Q: The target is a pentapeptide repeat protein: MQSNKSFHERSLKMKPPAPPQLPSLTSADFFIEDEAFFEGQQFVLADYSYLTAKNMIIRQSTLEKISLHKASLDNFEASNVIFYNCDFSNIEWLKASFHQVVFEQCKLTGANFAESYLRDCKFHDCLCDFTSFSQSNLKFVQFSQCRLTESEFYNIKWQHLTLSQNDLTRSNWGHTSLNKLDFSQNEFQQIFLDYTALRGLVVNPQQALVIATSCGLVIKD
The starting design is a 64-residue minibinder: EPTPYEALTKEQRRQVREAAARIRQAHVDADFDEDDPAVVKAMREAEALLDEFGLDPDWLDGLT

The two are predicted to dock like this:
Amino acid sequence: MQSNKSFHERSLKMKPPAPPQLPSLTSADFFIEDEAFFEGQQFVLADYSYLTAKNMIIRQSTLEKISLHKASLDNFEASNVIFYNCDFSNIEWLKASFHQVVFEQCKLTGANFAESYLRDCKFHDCLCDFTSFSQSNLKFVQFSQCRLTESEFYNIKWQHLTLSQNDLTRSNWGHTSLNKLDFSQNEFQQIFLDYTALRGLVVNPQQALVIATSCGLVIKD
Amino acid sequence: EPTPYEALTKEQRRQVREAAARIRQAHVDADFDEDDPAVVKAMREAEALLDEFGLDPDWLDGLT
């Protein structure tokens, strides 16, 4: 008797984050201001670095080559959005919400997602060095081919977090549950973990040695 | 014909944003269990608010 559990398990392992759902888009000029609401727009080439806005909502839109370097967007909400080749370095996205959002080839160096909510999000081929997700909540989130060096995943809550082909060197996972989190398809030369929370973390053999050294073991041949 | 979001007052938009935030927080507090009574309650309250303001009942799909 063939088990339905086996079929469901295979289906779950192959379930990626739900992608953005986009309508026909209208070209428009991007800007930031308090309470701005955008829907169904295609934005290309703008620079609103260093500016501040609260409570912006972007839906069913694409942003390409937009720079928000050191901008501050409190309570920012995006759903069904693709960010392509954008500069978000050092952006402040405190308590932001992202649902069905893709970051493709974006510069997120030093970006602050602290206390944010991410559901069905994909980060692909992004520069995420020094990026912070501290105290954020992640469900069905994927990072692939990202540079996550010195990133912060401190005290996050997560379900179905997938990491593949990333550089996780010196990333911080303190106070974060590691049970069933899979690092085995990534690279790191050093990583910061809570050694009391290692139960169920999935690693490859070389990573096991790196983690032991990071936790204070002295390894001799 | 639903009321467009842009036609809401600033206070009404604040209430919609807070309703969505309560749903997200309830999901987090329930370890993402969508059947948790607190999640169901937050969803019900948000739906009542959308109906009161005449918003598209699917508005929540983009905020939670």
């Amino acid at each position: 008797m063939q088990s339905n559990k086996s079929f469901h398990e295979r289906s779950l392992k192959m379930k990626p984050p739900a992608p953005p759902q986009l309508p026909s888009l209208t070209s428009a000029d991007f800007f930031i201001e308090d309470e701005a609401f955008f829907e169904g727009q295609q934005f290309v080439l703008a620079d609103y670095s260093y500016l501040t806005a609260k409570n912006m909502i972007i839906r069913q839109s694409t942003l390409e080559k937009i720079s928000l370097h050191k901008a501050s967007l409190d309570n920012f909400e995006a759903s069904n959005v693709i960010f392509y080749n954008c500069d978000f370095s050092n952006i402040e996205w405190l308590k932001a919400s992202f649902h069905q959002v893709v970051f493709e080839q974006c510069k997120l160096t030093g970006a602050n997602f602290a206390e944010s909510y991410l559901r069905d999000c994909k980060f692909h081929d992004c520069l995420c060095d020094f990026t912070s997700f501290s105290q954020s909540n992640l469900k069905f989130v994927q990072f692939s081919q990202c540079r996550l060096t010195e990133s912060e995943f401190y005290n996050i809550k997560w379900q179905h977090l997938t990491l593949s082909q990333n550089d996780l060197t010196r990333s911080n996972w303190g106070h974060t549950s590691l049970n069933k989190l899979d690092f085995s398809q990534n690279e790191f030369q050093q990583i910061f973990l809570d050694y009391t929370a290692l139960r169920g973390l999935v690693v490859n053999p070389q990573q096991a040695l790196v983690i032991a050294t990071s936790c204070g073991l002295v390894i001799k041949d | 014909e639903p009321t467009p979001y842009e036609a809401l007052t600033k206070e009404q938009r604040r209430q919609v944003r807070e309703a969505a935030a309560r749903i997200r927080q309830a999901h987090v507090d329930a370890d993402f269990d969508e059947d948790d009574p607190a999640v169901v309650k937050a969803m019900r309250e948000a739906e009542a608010l959308l109906d009161e303001f005449g918003l598209d009942p699917d508005w929540l799909d983009g905020l939670t």
How does it sit?

A: All structures and binding outcomes here are computed predictions, not measurements. The binder's first helix lies across the target's strands, with R13 and R17 pairing with target E35, R24 with E77, and V28 resting on Y117, N137 and K157. From the binder's loops, Y5 and W59 meet target F37, while F32 lies against K139 and K157 through Q159.

Q: Is binding lost with L63V?

A: No, it is predicted to improve, and this variant becomes the reference. Near the binder's tail, leucine rests on target R59, whereas valine only grazes H99 and Y117. Binder H27 gains a hydrogen bond to Y117 and W59 reaches I57, so the smaller side chain may let other residues settle.

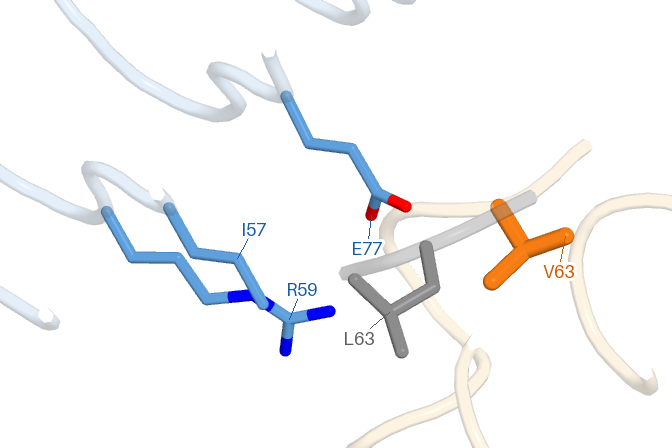
L63V near target I57, R59 and E77, with the old side chain gray, the new one orange and target residues blue. Only one of the repeated predictions is pictured each time, with dashes for its possible hydrogen bonds; a bond that most other predictions lack is treated as absent in the text.

Q: How does R13E affect affinity?

A: Predicted affinity falls sharply. In the reference, this helix arginine only brushes target E35; with glutamate, no reliable binding arrangement emerges. Repulsion between the two acids is a plausible cause.

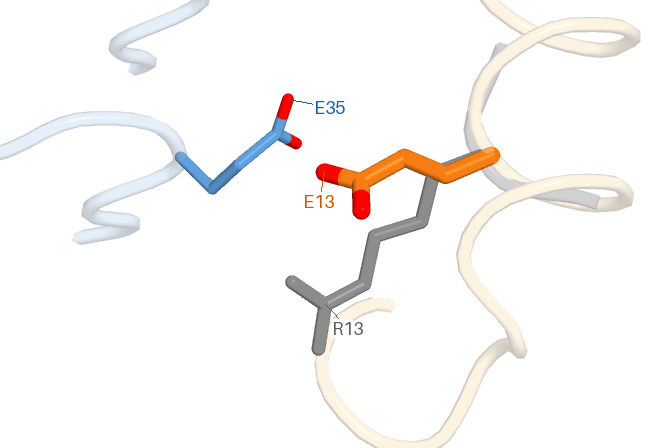
R13E laid onto the reference pose, beside target E35.

Q: What happens to binding with H27L?

A: Predicted binding stays about level, so H27 is kept. This helix histidine hydrogen-bonds to target Y117 and K139, while leucine makes only glancing contact with Y117 and R119. Those bonds appear dispensable.

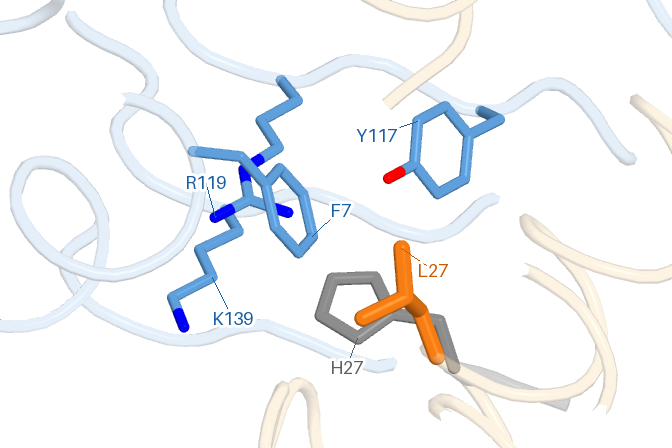
H27L with target F7, Y117, R119 and K139.

Q: Does F32Y weaken binding?

A: Yes, in the prediction it does. The loop phenylalanine lies against target N137, K139, K157, W158 and Q159. Tyrosine keeps only K139 from that set and adds Y117, suggesting that its hydroxyl is awkward to accommodate.

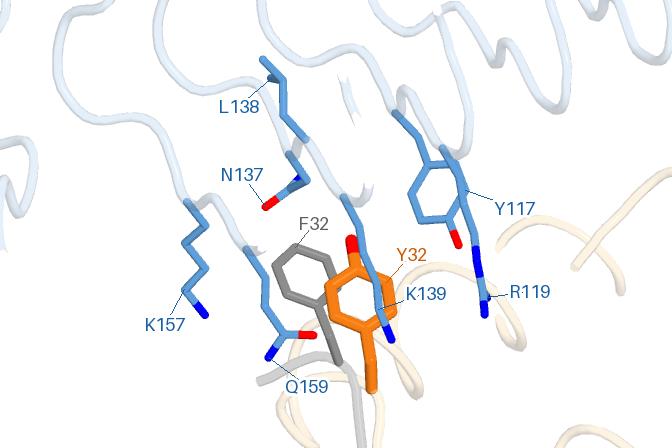
F32Y among target Y117, R119, N137, L138, K139, K157 and Q159.

Q: Is R17S expected to enhance or reduce affinity?

A: It is expected to reduce it greatly. From the helix, arginine forms a salt bridge with target E35 and leans on N55. Serine has neither the reach nor the charge, and the variant finds no convincing placement.

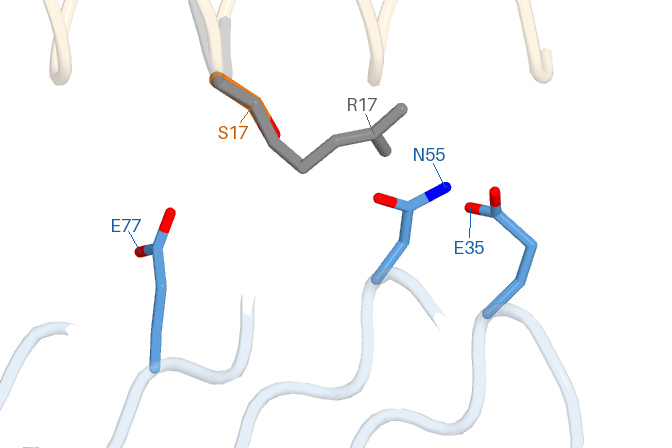
R17S laid onto the reference pose, near target E35, N55 and E77.

Q: True or false: relative to the reference, V28S would favor binding.

A: False; it is predicted to disfavor it. Valine nestles against target Y117, N137 and K157, but serine retains only N137, and nearby binder D31 loses its salt bridge to K157. The spot probably needs some nonpolar bulk.

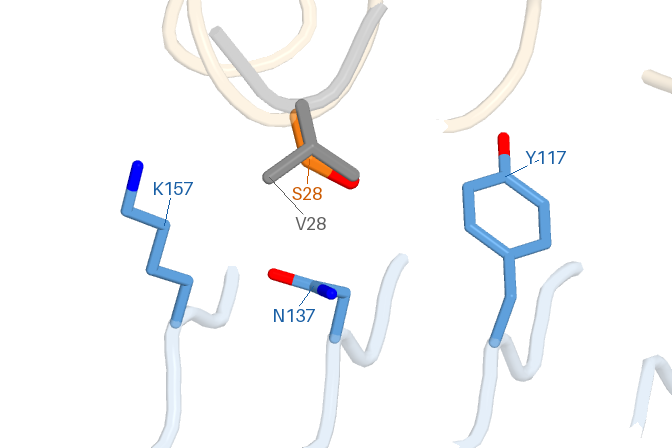
V28S with target Y117, N137 and K157.

Q: Is binding lost with R24Y?

A: Yes, predicted binding declines steeply. This helix arginine pairs with target E77, hydrogen-bonds to S97 and lies along Y117. Tyrosine cannot supply the salt bridge, and no dependable pose results.

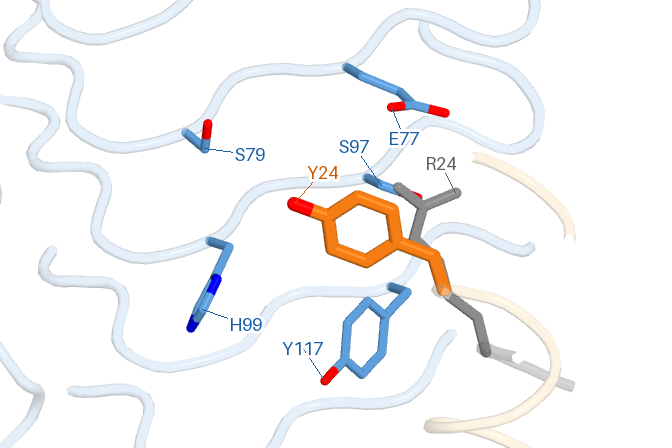
R24Y near target E77, S79, S97, H99 and Y117.

Q: What is the effect of R24A on affinity?

A: Predicted affinity drops heavily. Alanine is too short for arginine's contacts, and the binder's placement is again uncertain. With both a large and a small neutral replacement faring badly, the long, charged side chain itself seems to matter.

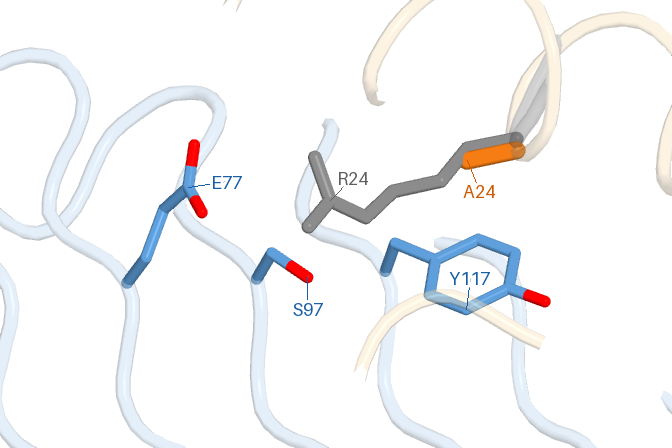
R24A laid onto the reference pose, with target E77, S97 and Y117.

Q: Suppose A20R is introduced. What happens to binding?

A: Predicted binding increases, and the reference now carries L63V+A20R. Alanine has no lasting target contact, whereas arginine, one helical turn from R24, adds a second salt bridge to target E77, the likely source of the gain. Binder D58 also pairs with target R59, and the backbones of V63 and T64 bond to Y117 and K139, though R17 gives up its bridge to E35.

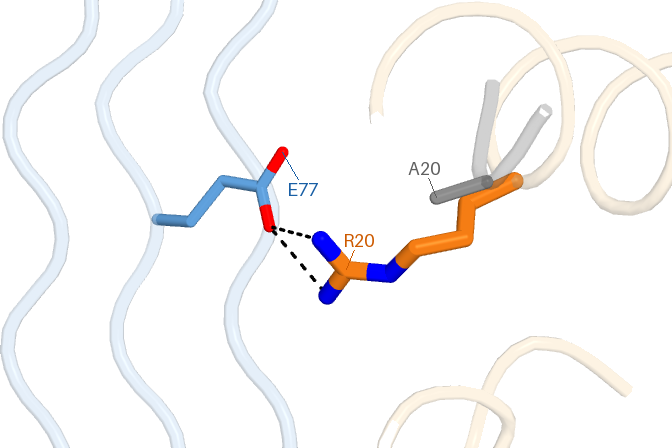
A20R beside target E77.

Q: On this reference, does F32Y weaken binding?

A: Yes, it is again predicted to. This time tyrosine keeps the ring's contacts with target K139, K157, W158 and Q159, and adds a hydrogen bond to the K157 backbone. Binder H27 loses its bond to K139, but H27L was tolerated, so the contacts leave the decline unexplained.

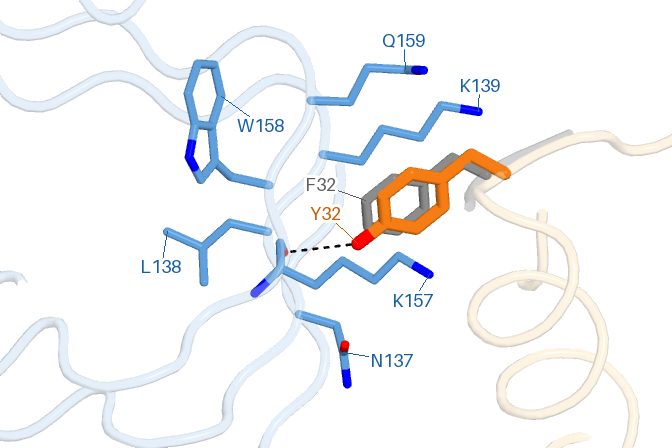
F32Y among target N137, L138, K139, K157, W158 and Q159.

Q: Should R20F enhance or reduce affinity?

A: It is expected to reduce it. The salt bridge to target E77 disappears, and phenylalanine finds no stable partner. Since arginine also beats alanine here, charge rather than size probably provides the benefit.

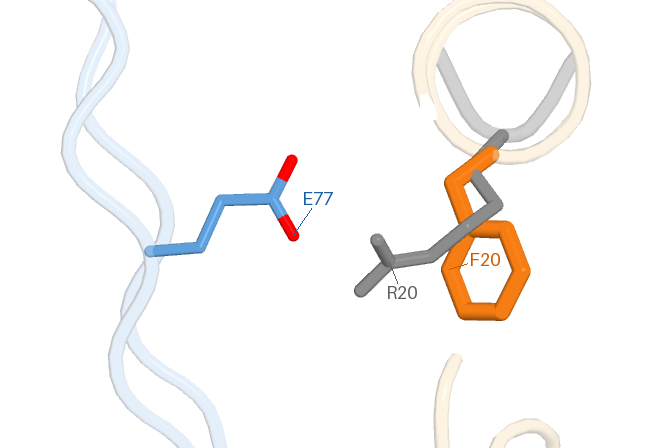
R20F beside target E77.

Q: True or false: Y5G would favor binding over the reference.

A: False; it is predicted to disfavor it strongly. In the binder's opening loop, tyrosine covers target F37 and I57, while glycine holds no consistent contact. Binder E6 also leaves F37, and R24 parts from E77, suggesting that this hydrophobic anchor steadies the wider interface.

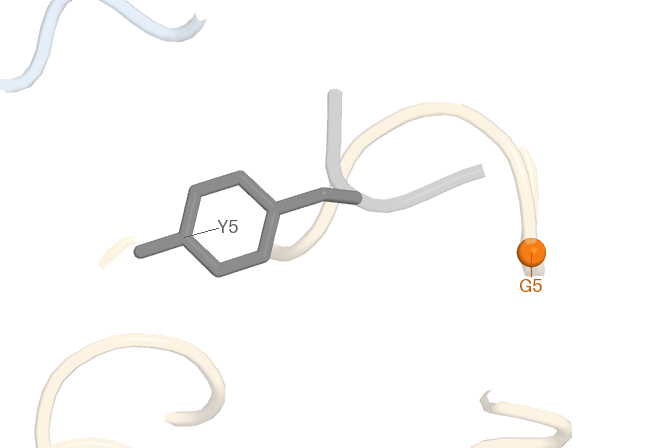
Y5G with the old binder laid onto the new pose and no target residue close enough to draw.

Q: Is binding lost with R17N?

A: Yes, modelled binding declines markedly. Arginine now rests only on target N55. Asparagine touches both E35 and N55, but the binder shifts: its Y5 leaves I57, and its R20 approaches the like-charged target R59. R17 may help position the helix even without a salt bridge.

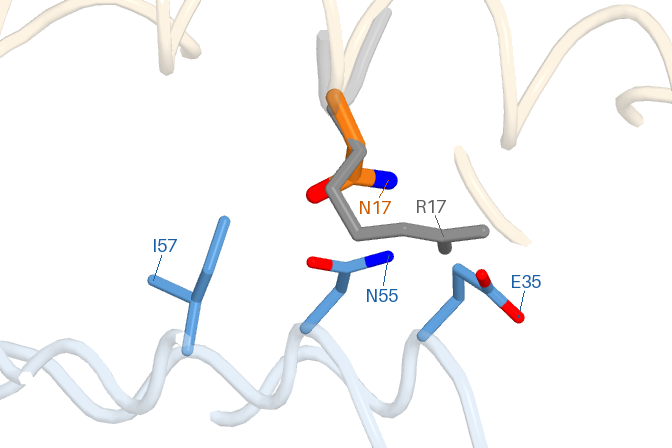
R17N with the old binder laid onto the new pose, near target E35, N55 and I57.

Q: And the effect of R17M on affinity?

A: Predicted affinity decreases greatly. Methionine keeps target N55 and adds I57 and E77, so contacts alone do not account for it. Serine, asparagine and methionine all remove a positive charge near acidic E35 and E77, which may be their shared problem.

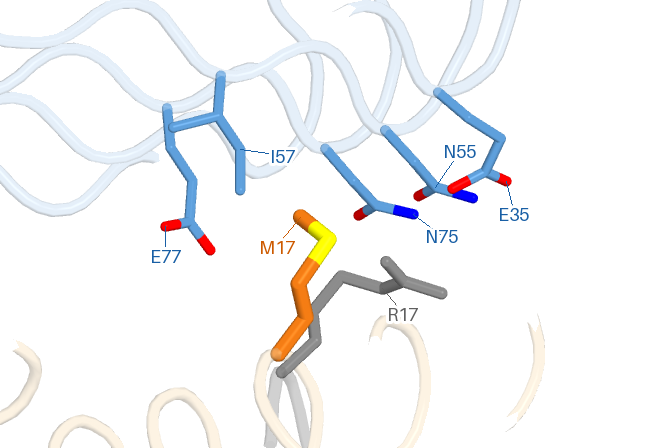
R17M with target E35, N55, I57, N75 and E77.

Q: What happens to binding with T64D?

A: Predicted binding falls a long way. The binder's last residue bonds through its backbone to target R119 and K139. Aspartate might seem suited to those basic partners, yet it makes no persistent contact, and V63 loses its bond to Y117. The change probably unseats the tail.

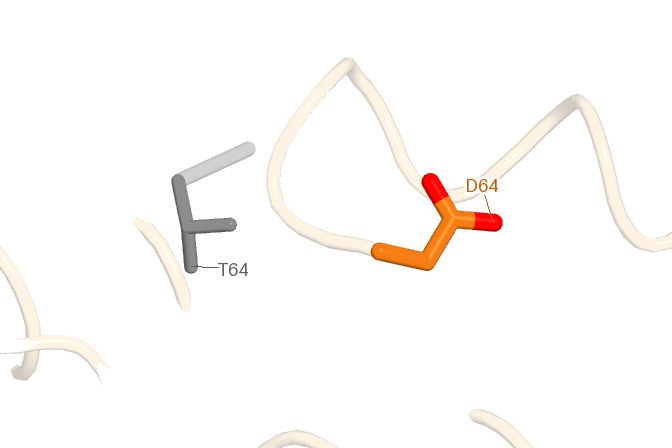
T64D with the old binder laid onto the new pose and no target residue close enough to draw.

Q: Which design is best overall?

A: L63V+A20R, which is predicted to bind far better than the start, with a confidently modelled interface: EPTPYEALTKEQRRQVREARARIRQAHVDADFDEDDPAVVKAMREAEALLDEFGLDPDWLDGVT

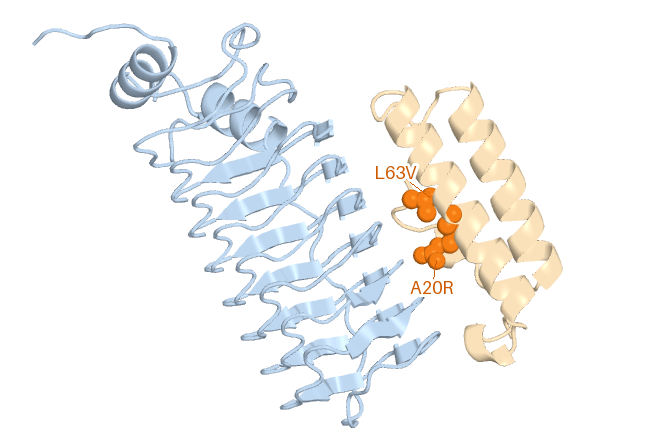
The final complex, with the target pale blue, the binder pale orange and the changed side chains as orange spheres.

Q: What does this target want from a binder?

A: The predictions favor a helix with arginines at 13, 17, 20 and 24, along the side facing target E35 and E77, with the last two sharing E77. They also favor nonpolar anchors: Y5 on target F37 and I57, V28 against Y117, and phenylalanine rather than tyrosine at 32, beside K139 and W158. The tail does better with valine than leucine at 63, and threonine than aspartate at 64, while 27 accepts histidine or leucine.

They argue against an acid at 13, neutral residues at 17, 20 or 24, and shrinking the anchors at 5 or 28. Extra contacts alone do not ensure better predicted binding.